User: A tyrosine sits in a loop of the target, near a proline, lysines and glutamines. How does this nanobody meet that surface?

Target, an Actinomycetes CdiI C-terminal domain-containing protein: MGILSRYAEIVVLARDAKLVMDGLTKPDKSRPWQQSFIPIDDAIFSGAGYEFGSDECYMWIIQFYRNNWQGLLAHLESLPWPRPETVQVLIRDEEDDCFGLWMIYDGKLTEVNLPRTRREVDPRPGYGVLVREDSGISD

Starting nanobody: QVQLVESGGGLVQVGGSLRLSCVVSGSYDDNARVGWYRQAPGKRREMVADILANDEIYYAGSVKGRFTISRDNAKKTSYLQMNNVKPEDTGVYYCRLIWGKLYWGQGTQVTVSS

Modelled complex:
């Protein structure tokens, strides 16, 4: 059993979630992951002239240099989301072909099957590798 | 309310050394994630070095072995020691802090001359 070190990016999209996510924008040594989410609210619209009348942030990103994000998905699932139906979690590590998608169904953060992809079994900790299915069209 | 001020930039000859400093003012914790980024003309800003809350340090491949990031929490200052500089190291260097949100300094110019 090896410990894998691989780069990963995780994006959380959610409505009305500022209070829920604020605690995750600062490090907390009691958690197994030490990175912090960065709210993405001002940079997207900088210079575009958009002024929304609220401080709503509905996009956060976190980056890992290593496989040190164990427990993050369970933690996100446990949060008291004001609108759980709006929660989308996108995950891509360096071995994935694309971002995978998780959404909350019946209080459980569940991977949504994306067309023309599959999750390959991986003995390493985590959810495996998301790959494109071979449709048999090539060659 | 958090402000970052870089200093120490300037002209340096190829193969030379330069030390950049970033003084952080305002309310934040020693656990804050601190990094240095750079931007060459016409290019996007890129990571140079990053210190995580657990003191793990990561470097861009292009600077590993030549640059060293450190911090002095008592002085609220982070440092980027640049050794054996190359022309491709030319650019504006920004310090960055993550604590509740992302904060950038105004940048300090580094120009490597032959």
């Amino acid at each position: 059993m090896g410990i894998l070190s691989r780069y990963a990016e995780i994006v959380v999209l959610a409505r009305d979630a500022k209070l829920v996510m604020d605690g995750l924008t600062k490090p907390d040594k009691s958690r197994p992951w030490q990175q912090s989410f960065i709210p993405i609210d001002d940079a997207i619209f900088s210079g575009a002239g958009y002024e929304f009348g609220s401080d709503e942030c509905y996009m956060w990103i976190i980056q890992f240099y290593r496989n040190n994000w164990q427990g993050l998905l369970a933690h996100l699932e446990s949060l008291p989301w004001p609108r759980p139906e709006t929660v989308q979690v996108l995950i891509r590590d360096e071995e994935d072909d694309c971002f995978g998608l998780w959404m909350i169904y019946d209080g459980k953060l569940t991977e949504v099957n994306l067309p023309r992809t599959r999750r390959e079994v991986d003995p390493r900790p985590g959810y495996g590798v998301l790959v494109r299915e071979d449709s048999g069209i090539s060659d | 309310q958090v402000q970052l001020v870089e200093s120490g930039g300037g002209l340096v000859q190829v193969g030379g050394s330069l030390r950049l400093s970033c003084v952080v003012s305002g309310s934040y914790d020693d656990n804050a994630r601190v990094g240095w980024y750079r931007q060459a003309p016409g290019k996007r800003r890129e990571m140079v070095a990053d210190i995580l809350a657990n003191d793990e340090i990561y470097y861009a491949g292009s600077v590993k072995g030549r640059f060293t990031i450190s911090r002095d929490n008592a002085k609220k200052t982070s440092y980027l020691q640049m050794n054996n500089v190359k022309p491709e190291d030319t650019g504006v260097y920004y310090c960055r802090l993550i604590w509740g949100k992302l904060y950038w300094g105004q940048g300090t110019q580094v120009t490597v001359s032959s």

Expert: That tyrosine, target Y65, meets binder R33, M47, D50, L52 and Y58, while CDR3 reaches target T25 to P27, I38 and P39. Numbering is sequential along each chain, and every edit is in the binder. All structures here are computed rather than measured, as is every verdict on binding.

User: What do R33->I, I57->E and W99->Y do together?

Expert: They are predicted to weaken binding. In CDR1, R33 hydrogen-bonds to target Q63 and Y65, which an isoleucine side chain cannot do. W99 in CDR3 rests on target K26 and P27, and I57 in CDR2 has no lasting contact. The variant cannot be placed reliably, and no single edit can be blamed.

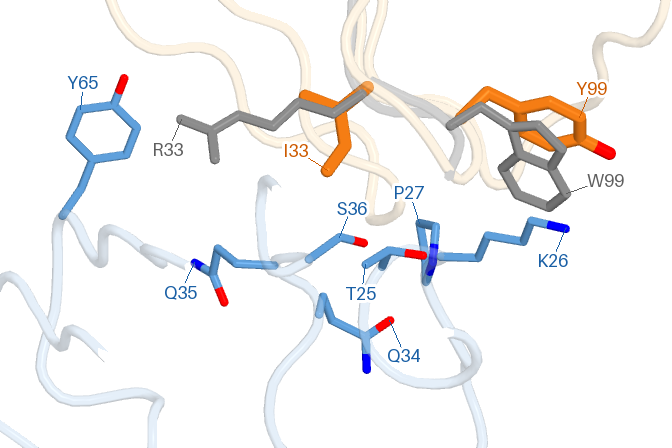
R33->I and W99->Y overlaid on the earlier pose near target K26, P27 and Y65, with old side chains gray, new ones orange and target residues blue. Here and below, any dashes link polar atoms that lie close in one sampled model; a bond that most other predictions lack is treated as absent in the text.

User: And L52->P, Y58->K and I98->D?

Expert: A predicted loss, with the binding position uncertain. In the starting design, CDR2's L52 and Y58 lie against target Y65, and CDR3's I98 against target I38. Proline constrains the backbone and the other edits put charges on nonpolar contacts, so any could contribute.

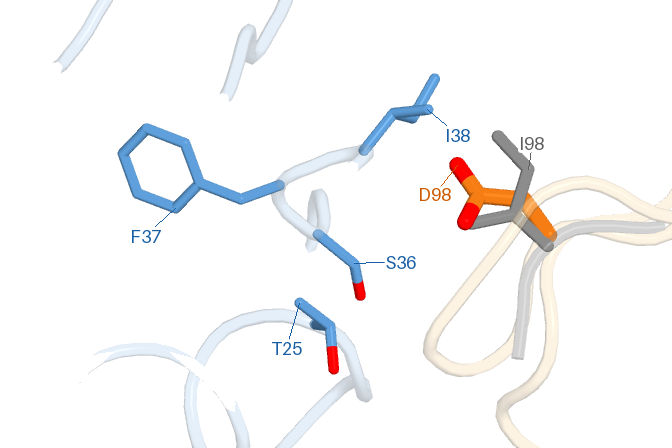
I98->D overlaid on the earlier pose near target S36, F37 and I38.

User: What about R33->Q with L102->I?

Expert: This is a better predicted binder and becomes the current lead. Q33 gives up arginine's hydrogen bonds and only grazes target P27, Q35, S36 and Y65. In CDR3, I102 keeps leucine's contact with target I38, while binder L52 moves from target Y65 to Q34. These contacts do not clearly explain the improvement.

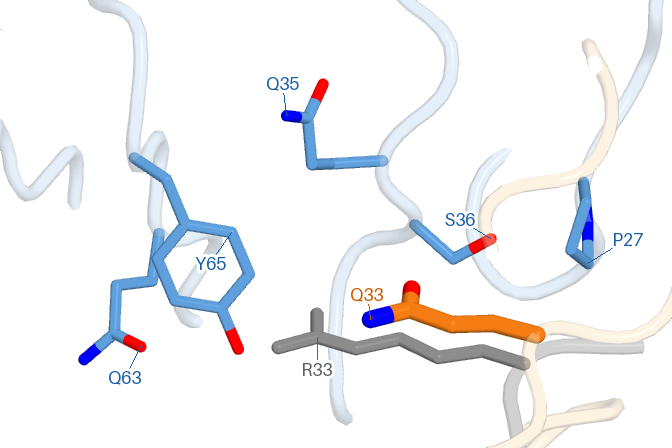
R33->Q beside target P27, Q35, S36, Q63 and Y65.

User: How do N31->G, A53->R and G100->R fare on that lead?

Expert: They are expected to hurt greatly, and no dependable pose emerges. In the lead, CDR1's N31 touches target K29, CDR2's A53 brushes it, and CDR3's G100 shares a backbone hydrogen bond with target T25. The arginines may crowd these spots or repel nearby lysines.

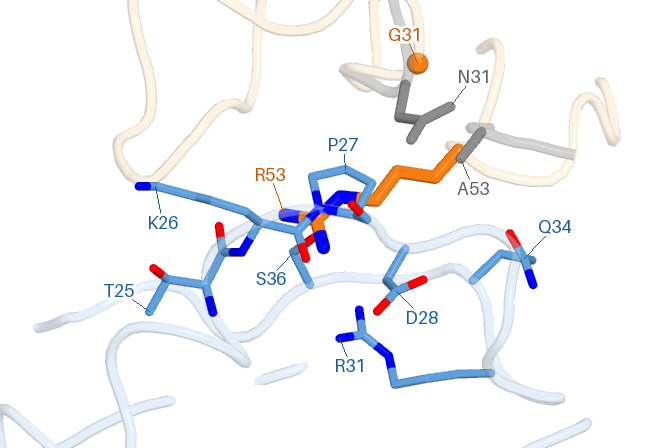
A53->R and N31->G overlaid on the earlier pose near target K26, P27 and Q34.

User: What does W99->Y do alone?

Expert: The predicted effect is strongly negative. Tryptophan covers target K26 and P27, and with tyrosine the model cannot settle on a placement. The smaller ring probably offers too little surface to the lysine's carbon chain and the proline.

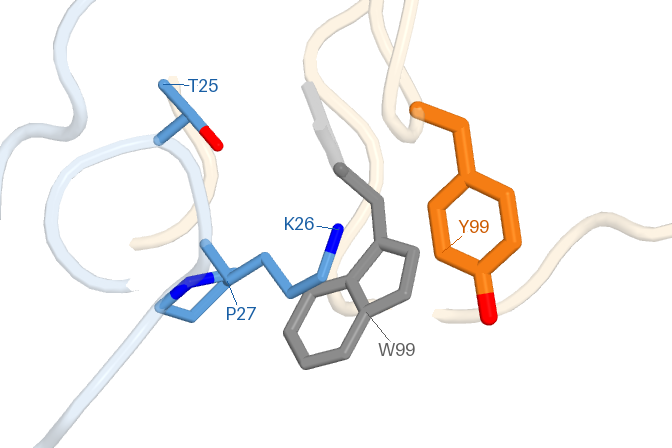
W99->Y beside target T25, K26 and P27.

User: And Q33->R with A53->S?

Expert: That pair is a large predicted loss, with no trustworthy pose. Q33 and A53 both lightly touch the region around target P27. Restoring the long, charged arginine may disturb this fit, but the serine's added hydroxyl could also be responsible.

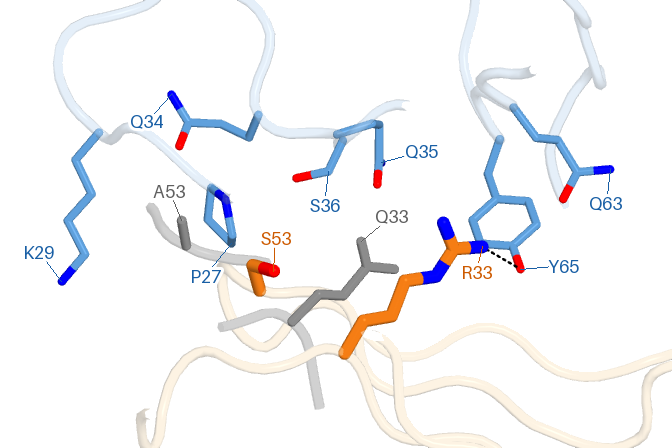
Q33->R and A53->S near target P27, Q34, Q35 and Y65.

User: What happens with Y58->L?

Expert: It is predicted to weaken binding. Y58 lies against target Y65 and R66, whereas the leucine variant has no clear placement. A flat aromatic ring likely suits those neighbors better than a branched side chain.

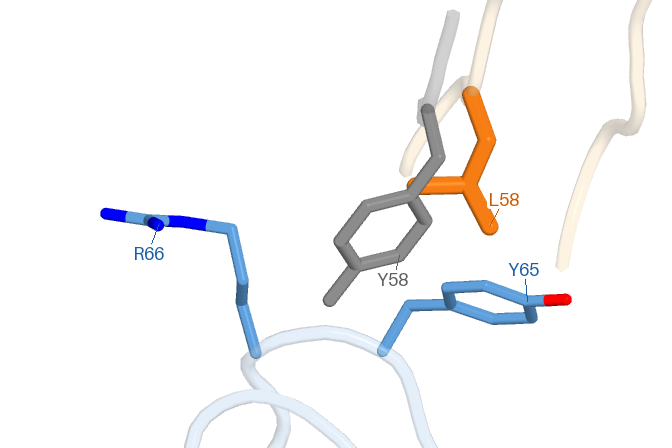
Y58->L beside target Y65 and R66.

User: How about N31->E, D50->K and R96->K?

Expert: They give a much poorer predicted binder, whose position is unresolved. In the lead, N31 meets target K29, CDR2's D50 hydrogen-bonds to target Y65, and CDR3's R96 skims that tyrosine. Reversing the charge at position 50 is a plausible cause, though it is not isolated.

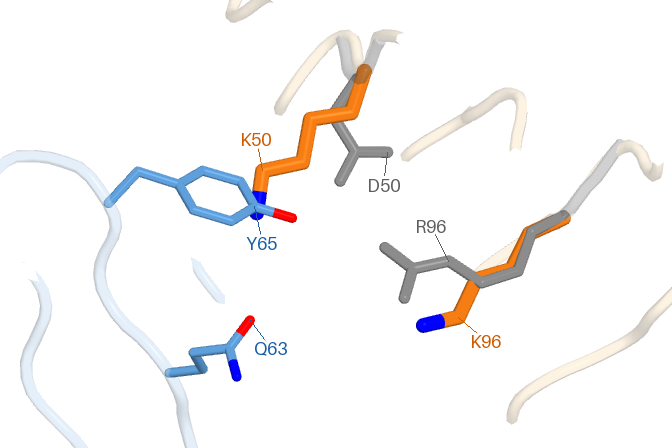
D50->K and R96->K overlaid on the earlier pose near target Q63 and Y65.

User: What does K101->G do?

Expert: It is expected to help, and this variant becomes the current lead. The CDR3 lysine leans on target P39, while glycine only brushes target T25 and P39. Binder Q33 also gains a hydrogen bond to the backbone of target S36. Glycine's flexibility may let the loops settle more comfortably.

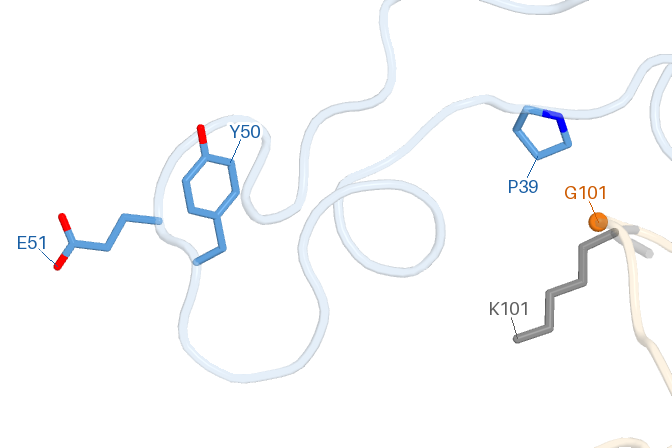
K101->G with target P39, Y50 and E51.

User: And D50->E, L52->Q and A53->L, all in CDR2?

Expert: The predicted effect is negative. The pose shifts: E50 loses the hydrogen bond to target Y65, and Q52 loses leucine's contacts with target Q34 and Q35. Binder Q33, M47 and N54 shed contacts too. L53 reaches beyond target P27 to Q34 and Q35, and binder D55 forms a salt bridge with target K29, but these apparently do not compensate.

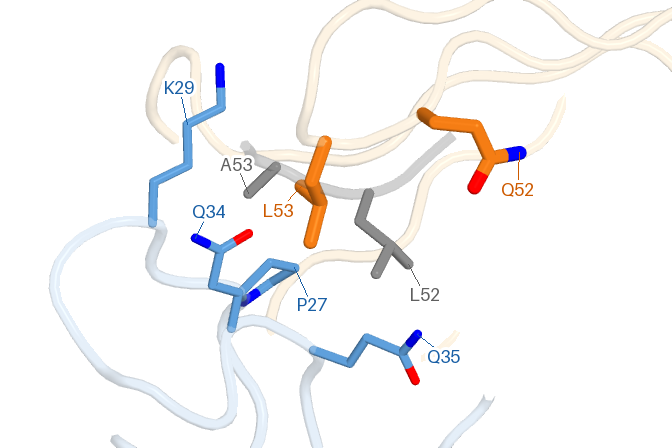
A53->L and L52->Q beside target P27, K29, Q34 and Q35.

User: What does W99->Y do with G101 in place?

Expert: It is again predicted to weaken binding sharply, leaving the pose undetermined. The neighboring glycine does not seem to make up for losing the broad ring against target K26 and P27.

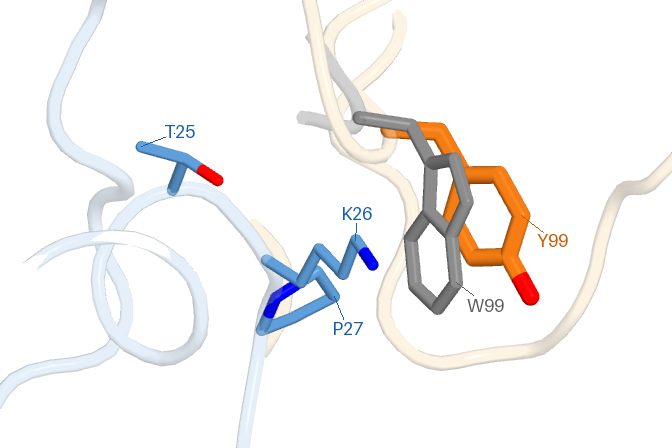
W99->Y overlaid on the earlier pose near target T25, K26 and P27.

User: What about N31->D, A32->S and V34->M in CDR1?

Expert: They bring a predicted gain and are carried into the current lead. Where N31 touches target P27, D31 forms a salt bridge with target K29. S32 sits more firmly on target P27 than alanine does, and position 34 still has no lasting contact. Binder D29 picks up target P27 as W99 leaves it, and Q33 settles against target Q35. The charge pairing is an appealing explanation, but the edits share the credit.

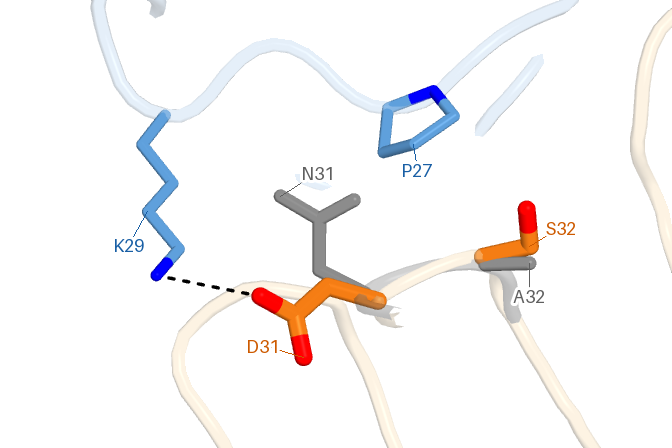
N31->D and A32->S beside target P27 and K29.

User: How does Y58->K fare alone?

Expert: It is expected to hurt badly, and the model finds no convincing arrangement. In the lead, Y58 contacts target Y65 and R66 and hydrogen-bonds to target N68. Like leucine, lysine lacks the ring and hydroxyl, and it may also repel R66.

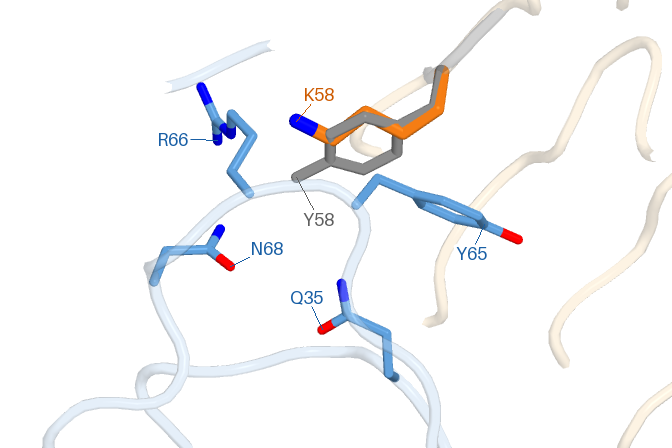
Y58->K overlaid on the earlier pose near target Y65, R66 and N68.

User: And E56->L with I98->V?

Expert: This variant is a far poorer predicted binder, with no reliable placement. CDR2's E56 only grazes target N68, while I98 fits against target S36 and I38. The shorter valine could leave a gap, though losing the glutamate may matter too.

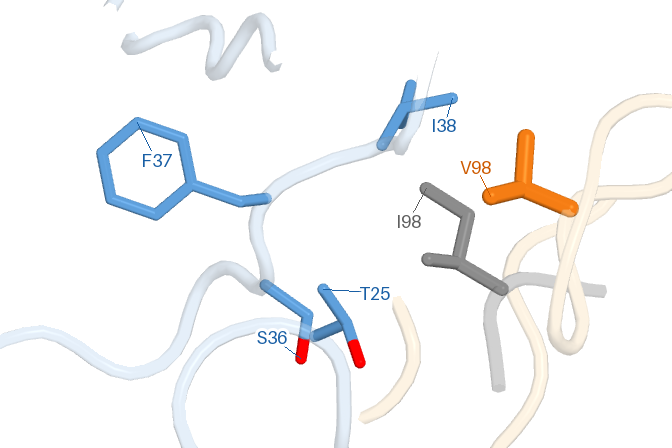
I98->V beside target T25, S36, F37 and I38.

User: What does G100->D do?

Expert: It causes a large predicted loss and leaves the pose unclear. G100 hydrogen-bonds to target T25, backbone to backbone. Since the variant with arginine here also fares poorly, room or backbone shape probably matters more than charge.

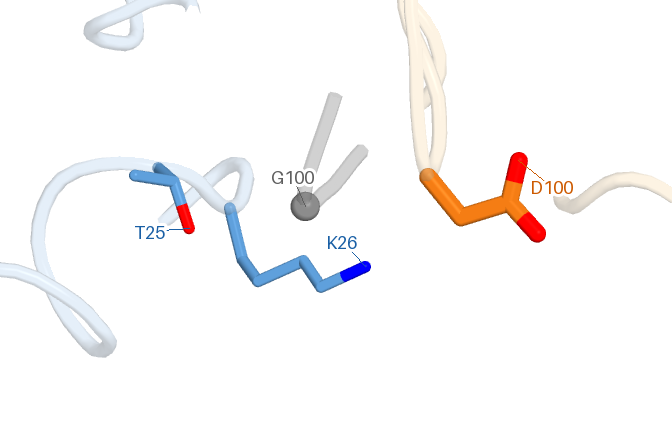
G100->D beside target T25 and K26.

User: How about D31->A with S32->D?

Expert: The predicted effect is strongly negative, with no well-defined pose. Alanine cannot keep the salt bridge to target K29, and aspartate puts a charge where serine meets the nonpolar ring of target P27. Either could be responsible.

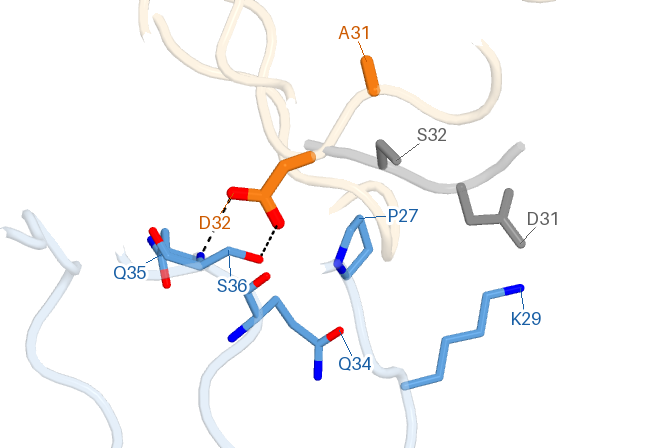
S32->D and D31->A near target P27, K29 and Q34.

User: Which design is best overall?

Expert: The lead carrying N31->D, A32->S, R33->Q, V34->M, K101->G and L102->I. It is a far better predicted binder than the start, though its modelled interface is only moderately certain.

Its sequence: QVQLVESGGGLVQVGGSLRLSCVVSGSYDDDSQMGWYRQAPGKRREMVADILANDEIYYAGSVKGRFTISRDNAKKTSYLQMNNVKPEDTGVYYCRLIWGGIYWGQGTQVTVSS

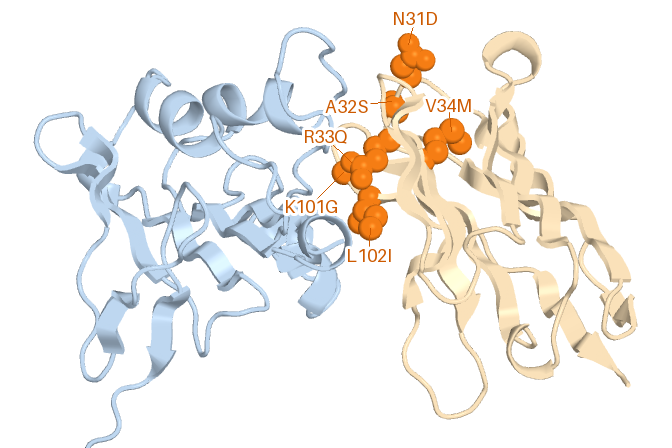
The whole final complex, with the target pale blue, the binder pale orange and side chains that differ from the start as orange spheres.

User: So what does this target want from a binder?

Expert: Single edits give the clearest evidence. The predictions favor tyrosine at binder position 58 against target Y65 and R66, tryptophan at 99 against target K26, glycine at 100 beside target T25, and glycine over lysine at 101.

More tentatively, they favor D31 paired with target K29, a small uncharged S32 on target P27, and Q33 bonded to the backbone of target S36. They also favor keeping D50 at target Y65, L52 against target Q34 and Q35, and isoleucines at 98 and 102 on target I38.

They disfavor shrinking the ring at 99, losing the ring at 58 and putting a charged side chain at 100, and possibly adding bulk at 53.